A nanobody against the MI domain of Arabidopsis MA3 domain-containing translation regulatory factor 3

The starting design was a nanobody of 117 residues, modelled against a largely helical surface and a neighbouring loop in the MI domain of MA3 domain-containing translation regulatory factor 3 from Arabidopsis thaliana. All structures and binding effects described here were computed, and none was measured.

Target sequence: EVKKKIADILNEYVETGETYEACRCVRELGVSFFHHEVVKRALVTALENHAAEAPVLKLLNEAASENLISSSQMVKGFSRLRESLDDLALDIPSARTKFGLIVPKAVSGGWLDASFGYPSGE

Starting nanobody: QLQLVESGGGLVQAGGSMRLSCAASGSISGYIMGWHRQAPGKQRELVAAIVGSEIYYDDSVKGRFTISRDNTKNTVYLQMNSLKVEDTAVYYCARENVTSREFLYYWGQGTQVTVSS

The predicted pose of the binder on its target:
Amino acid sequence: EVKKKIADILNEYVETGETYEACRCVRELGVSFFHHEVVKRALVTALENHAAEAPVLKLLNEAASENLISSSQMVKGFSRLRESLDDLALDIPSARTKFGLIVPKAVSGGWLDASFGYPSGE
Amino acid sequence: QLQLVESGGGLVQAGGSMRLSCAASGSISGYIMGWHRQAPGKQRELVAAIVGSEIYYDDSVKGRFTISRDNTKNTVYLQMNSLKVEDTAVYYCARENVTSREFLYYWGQGTQVTVSS
């Protein structure tokens, strides 16, 4: 049911482009420990729909700048999506390539921790 | 163990040009290859990336830098034109390894590019 609410928020956001409203809706979910699902589903949307990539990255950047979605939840969301890449690639042939290009954009943008590509202990 | 070796860096006057090369000890075909740079006191940032026919450039270098590769030589290039003092950095070549279990970069040792006014 929280996952359905997240899907509804993201679908509305992609349609309207209203970043402030989307962030407000995510804040009202009240389940910060589950924000990584927002991150993962947003990224899947970007992989499925090229036109949605820029809006999705803008949303995630804004959520980070507002301290709405924590750095640890961003990393967790990216990790969850990475774990799904084999399955996603069955329906989205470019999934690995698109994900691989999104990661350094997010790091350069300051909202994904640089350690994502270098697991702890390296 | 994949090894990446950058070359071609050095000192150049502003407005000048320089070409960096990155020789890989293994295949680069099918992988995302990128050039990143790190200026003193700043975080490493992506400059350009290439995979298949797709190419990405950071806005700060668009129109001035060109990434290319030669899969038969396992080599990636970065042609840098109209260089600015702000381009001064250590430039690193990277190959991304993206699987369901990990996302890792294989990095070279880097090559220093210094742009003087």

Residues are numbered sequentially along each chain, without an antibody numbering scheme. Along one target helix, binder Ile32 in CDR1 rested on Thr97, Gly100 and Leu101, while binder Val51 and Tyr56 in CDR2 met Thr97 and Lys105, respectively. Framework Leu46 lay on target Pro104 and made a backbone hydrogen bond to Ser108. CDR3 spanned the site, with its Ser100 reaching target Glu83 and Asp86, its Phe103 lying among target Gly100, Val103, Phe116 and Gly117, and its Tyr105 covering the target loop at Gly117 and Tyr118. Framework Trp107 also leaned on Tyr118. This design was the initial running best.

The first step tested Tyr56→Leu in CDR2, and the computed verdict was strongly detrimental. The tyrosine had lain against target Lys105, and with leucine the nanobody could not be placed reliably. An aromatic ring offers a broad face to the long side chain of lysine, which the shorter, branched leucine may have been unable to match.

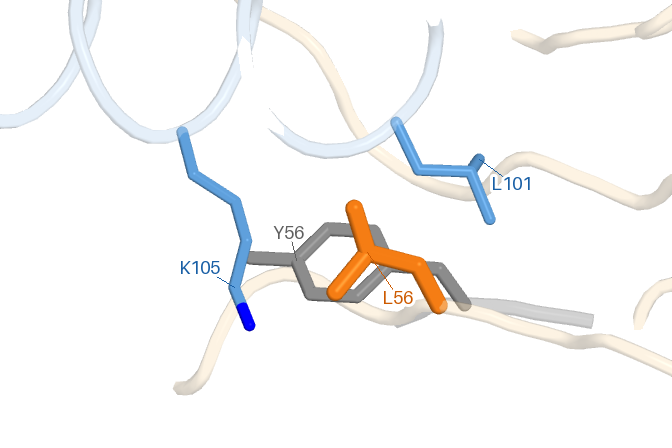
Tyr56→Leu beside target Leu101 and Lys105, with the old side chain gray, the new one orange and target residues blue. Only one of the repeated predictions is pictured each time, with dashes for its possible hydrogen bonds; a bond that most other predictions lack is treated as absent in the text.

Introducing Tyr105→Met in CDR3 was predicted to lower binding sharply. The ring had covered target Gly117 and Tyr118, whereas the methionine variant gave no trustworthy complex. Methionine is hydrophobic but flexible, so this part of the target plausibly needed a flat, rigid partner.

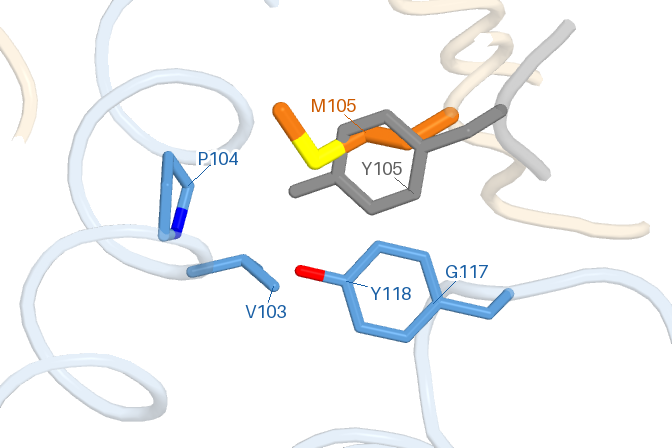
Tyr105→Met with target Val103, Pro104, Gly117 and Tyr118.

Under Arg101→Gln in CDR3, the modelled interaction was probably disfavoured. Arginine had only grazed target Arg82, and glutamine made a backbone hydrogen bond to it. New framework contacts appeared, but binder Ile32 left target Gly100, binder Phe103 left Phe116, and binder Leu46 lost its bond to Ser108. Removing a positive charge near another thus brought no evident benefit.

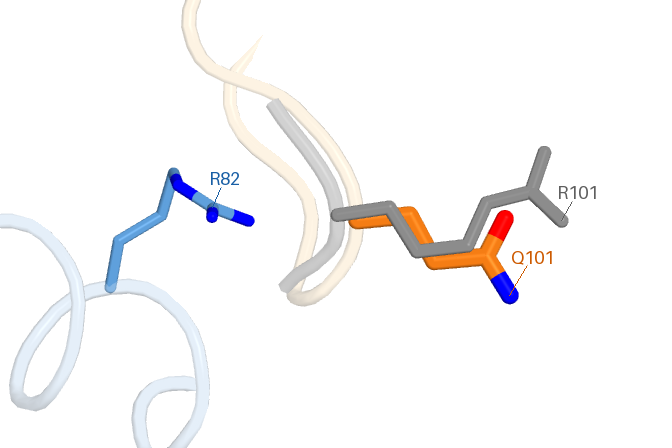
Arg101→Gln beside target Arg82.

Against the running best, the CDR3 pair Arg101→Pro and Leu104→Met lost heavily on predicted binding. The original residues had made only glancing contacts, the first with target Arg82 and the second with Gly117 and Tyr118, yet the variant had no dependable placement. Proline restricts the backbone and may have distorted the loop, although neither mutation was tested alone.

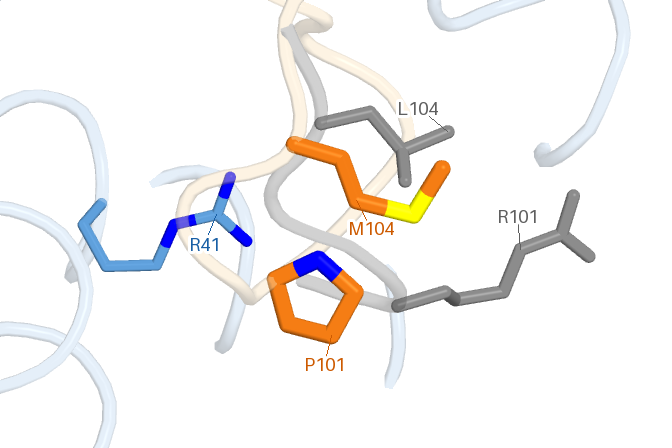
Arg101→Pro and Leu104→Met, with the old binder laid onto the new pose and target Arg41 drawn.

Leu104→Gly was assessed next, and the prediction was detrimental. Glycine brushed target Gly117 and Tyr118 much as leucine had, and binder Arg44 and Val98 even gained contacts, so the interface did not explain the loss. One possibility is that glycine made CDR3 too flexible.

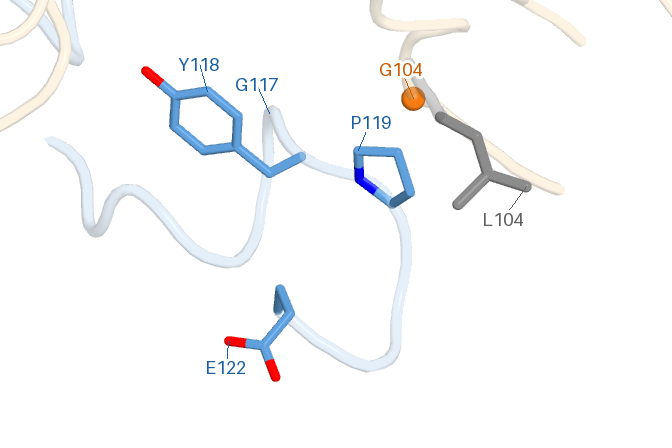
Leu104→Gly with target Gly117, Tyr118, Pro119 and Glu122.

Introducing Tyr105→Phe was predicted to raise binding. Where tyrosine had rested on target Gly117 and Tyr118, phenylalanine lay against Pro104 and joined its backbone to that of Gly117 by a hydrogen bond. Binder Ser100 gained hydrogen bonds to target Arg82 and Glu83, while binder Leu46 lost its bond to Ser108. Shedding the hydroxyl probably let the ring settle against the nonpolar proline while keeping the flat shape that methionine lacked. This variant became the running best.

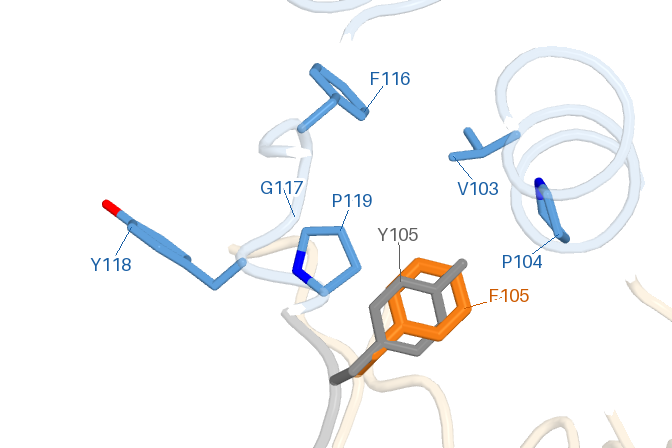
Tyr105→Phe among target Val103, Pro104 and the loop from Phe116 to Pro119.

With Val51→Lys in CDR2 and Glu96→Leu in CDR3, the computed interaction was essentially unaffected. Lysine only skimmed target Thr97, against which valine had packed, but binder Glu54 gained packing and a hydrogen bond there. Leucine sat on target Gly100 just as glutamate had, suggesting that this contact did not depend on charge, though opposing effects could have cancelled. The pair was not kept.

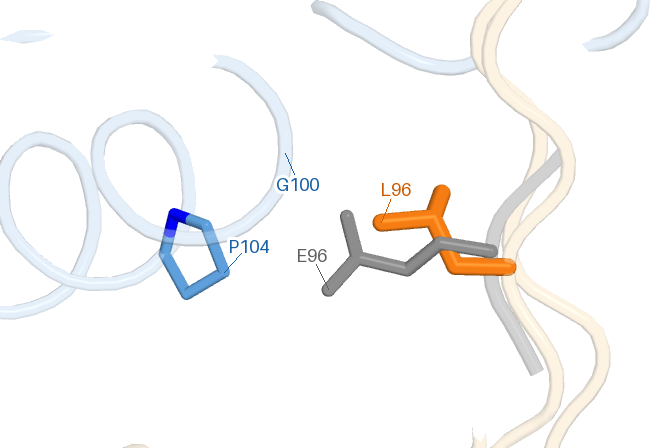
Glu96→Leu beside target Gly100 and Pro104.

Compared with the running best, Ile32→Leu in CDR1 lost by a wide margin on predicted binding. In this background isoleucine had rested on target Thr97, and the leucine variant found no convincing position. The two residues differ only in where they branch, and the contacts offered no explanation for so large an effect.

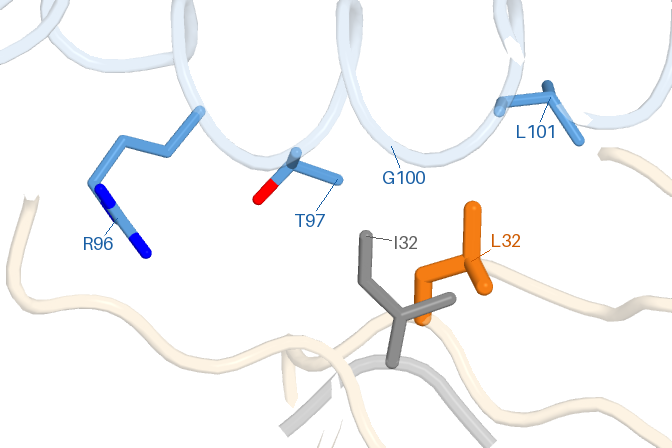
Ile32→Leu with target Arg96, Thr97, Gly100 and Leu101.

The next step combined Ile32→Leu with Leu104→Arg, and the computed effect was inconsequential. Binder residue 32 moved from target Thr97 to Gly100 and Leu101. Arginine reached target Pro119, whereas Leu104 had merely brushed Gly117, and binder Ser100 lost hydrogen bonds to the target backbone. Since only Arg104 distinguished this variant from the preceding one, it appeared to make Leu32 tolerable, perhaps by steadying CDR3 on the target loop. The running best was unchanged.

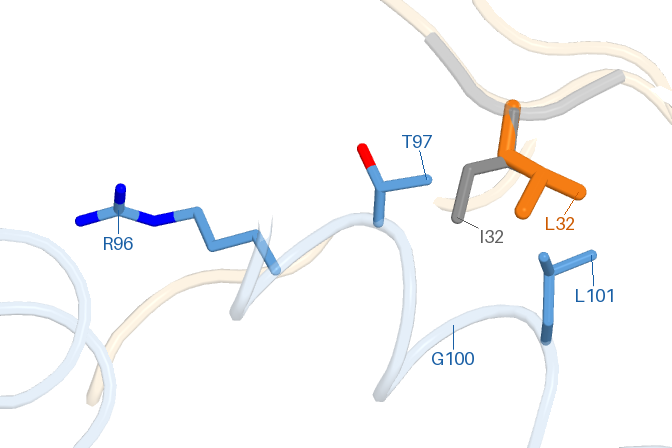
Ile32→Leu in the paired variant, with target Arg96, Thr97, Gly100 and Leu101.

Introducing Val51→Lys with Leu104→Arg was predicted to raise binding slightly. Lysine replaced valine's packing on target Thr97 with a hydrogen bond, and arginine again exchanged a faint contact with Gly117 for packing on Pro119. Binder Tyr56 gained target Leu101, although binder Ser100 lost bonds to the backbone of target Glu83, Leu85 and Asp86. Both new side chains are long, with polar tips, and their reach may have helped, but the gain could not be assigned to either. Both joined Phe105 in the running best.

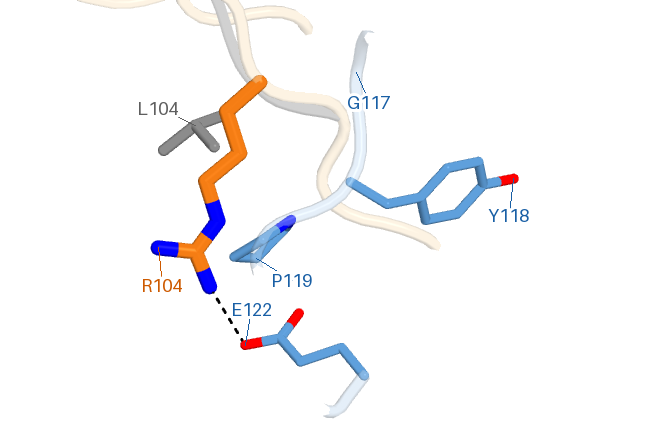
Leu104→Arg with target Gly117, Tyr118, Pro119 and Glu122.

Under Arg104→Thr, the modelled interaction was about the same. The short threonine gave up target Pro119 and only grazed Gly117, while binder Ser100 recovered bonds to the backbone of target Glu83 and Leu85. The proline contact therefore seemed dispensable in this background. The running best retained arginine.

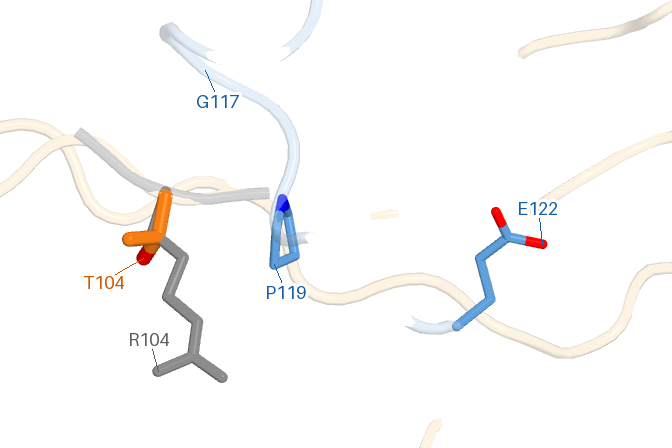
Arg104→Thr with target Gly117, Pro119 and Glu122.

Against the running best, which now carried Lys51, Arg104 and Phe105, Ile32→Leu won on predicted binding. Its contacts shifted from target Thr97 and Gly100 to Gly100 and Leu101. Binder Leu46 also closed onto Leu101 and binder Phe105 gained Tyr118, while binder Ser100 lost its bond to Asp86. A hydrophobic cluster around target Leu101 plausibly supplied the gain, but only in a suitable setting: the same mutation had fared very badly without Lys51 and Arg104, and had merely tied when accompanied by Arg104. Leu32 was carried forward.

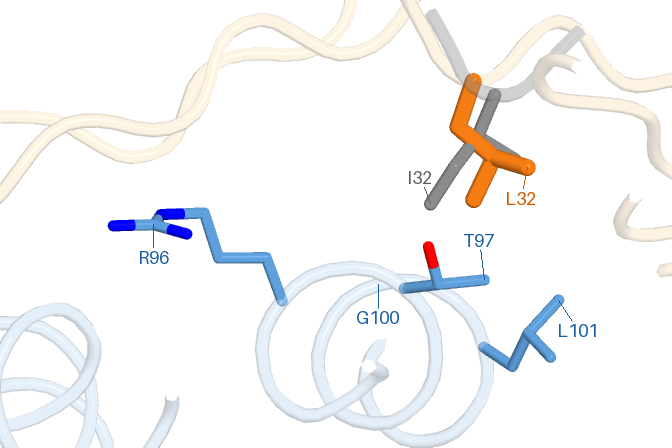
Ile32→Leu beside target Arg96, Thr97, Gly100 and Leu101.

Arg104→Leu and Phe105→Thr were assessed together, and the computed verdict was strongly detrimental. Leucine kept target Pro119 and added Ser120. Threonine preserved the backbone bond to target Gly117 but lost the ring's packing on Pro104 and Tyr118, and binder Leu46 and Trp107 also let go of those residues. Loss of the ring was a likely cause, though removing Arg104 from a design containing Leu32 may have contributed.

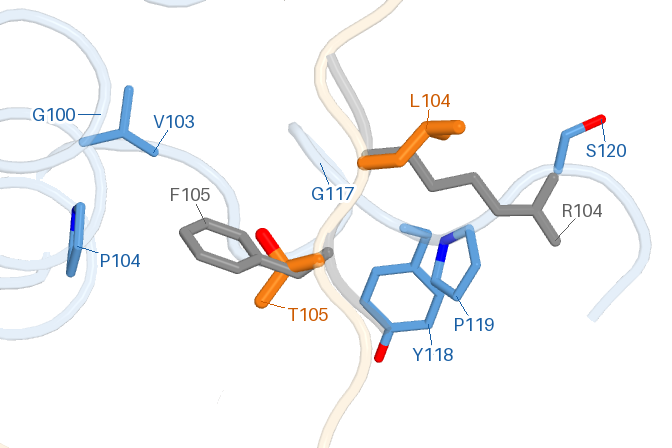
Phe105→Thr and Arg104→Leu with target Pro104, Gly117, Tyr118, Pro119 and neighbouring residues.

Introducing Ser100→Asp in CDR3 was predicted to lower binding. Serine had made a backbone hydrogen bond to target Arg82. Aspartate instead pressed against Glu83 and Asp86, bringing its negative charge close to that of Asp86. Repulsion at this acidic patch was the simplest explanation, and serine was retained.

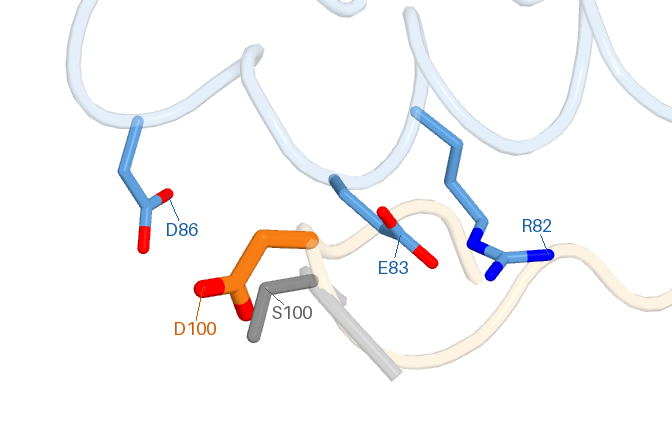
Ser100→Asp beside target Arg82, Glu83 and Asp86.

Under Ser100→Tyr, the computed interaction was little changed. Tyrosine preserved the backbone bond to target Arg82 and laid its side chain against Glu83. That a much larger neutral residue fitted here supported charge, more than size, as the difficulty with aspartate. The running best again kept serine.

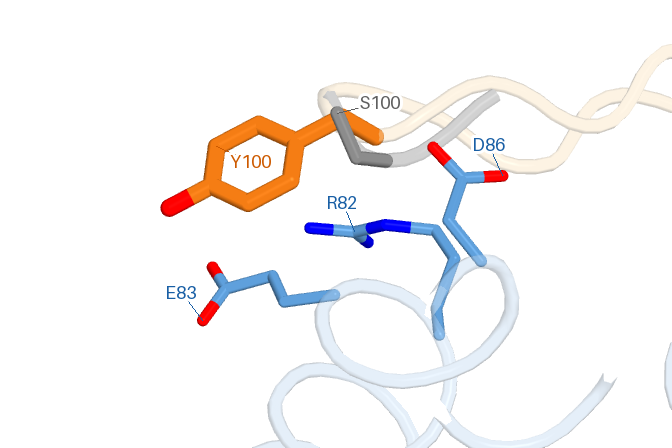
Ser100→Tyr beside target Arg82, Glu83 and Asp86.

Set against the running best, Lys51→Asp with Phe105→Ile lost heavily on predicted binding. Lysine had by now only a faint contact with target Thr97, whereas aspartate both packed against it and hydrogen-bonded to it. Isoleucine kept target Tyr118 and the backbone bond to Gly117 but lost Pro104. Binder Leu46 came away from target Leu101 and Pro104, and binder Glu54 lost its bond to Thr97. The result resembled the other losses of the ring at position 105, although the charge reversal at 51 could have shared the blame.

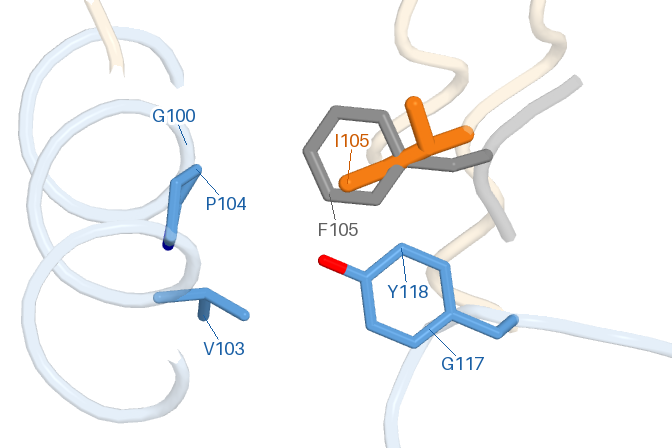
Phe105→Ile with target Gly100, Val103, Pro104, Gly117 and Tyr118.

Thr99→Glu in CDR3 was assessed, and the prediction was strongly detrimental. Threonine had scarcely reached target Arg82, and with glutamate the arrangement of the complex became uncertain. The acidic target residues Glu83 and Asp86 may have repelled the new charge, but there were no reliable contacts to confirm this.

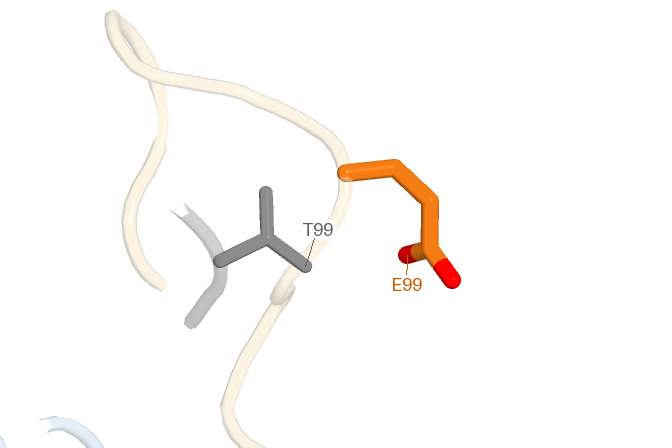
Thr99→Glu, with the old binder laid onto the new pose and no target residue near enough to draw.

The best design overall came from the twelfth step and carried Ile32→Leu, Val51→Lys, Leu104→Arg and Tyr105→Phe. Its predicted binding was far better than that of the starting design, and its interface was modelled with moderate confidence.

Final nanobody: QLQLVESGGGLVQAGGSMRLSCAASGSISGYLMGWHRQAPGKQRELVAAIKGSEIYYDDSVKGRFTISRDNTKNTVYLQMNSLKVEDTAVYYCARENVTSREFRFYWGQGTQVTVSS

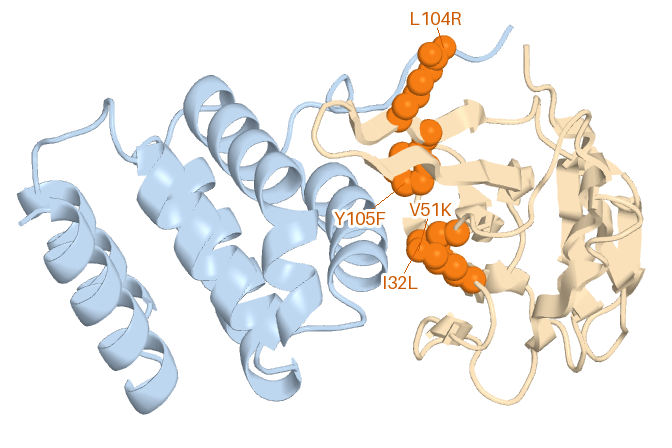
The whole final complex, with the target pale blue, the binder pale orange and the side chains that differ from the start shown as orange spheres.

Taken together, the predictions favoured a binder that covered the target helix around Gly100, Leu101 and Pro104 with nonpolar side chains while holding the loop from Phe116 to Pro119. The clearest preference was for an aromatic ring at binder position 105, with phenylalanine ahead of tyrosine, and tyrosine was much preferred to leucine at 56. Binder Leu46, Phe103 and Trp107 supplied further packing, and Glu54 hydrogen-bonded to target Ser94 and Thr97, though none of these was varied. Leucine at binder position 32 was favoured only alongside both Lys51 and Arg104, so the three are best considered as a set. Binder position 100 accepted a neutral residue as small as serine or as large as tyrosine. The predictions disfavoured acidic side chains at binder positions 99 and 100, glycine at 104, the pairing of Pro101 with Met104, probably glutamine at 101, and every variant that lacked the ring at 105.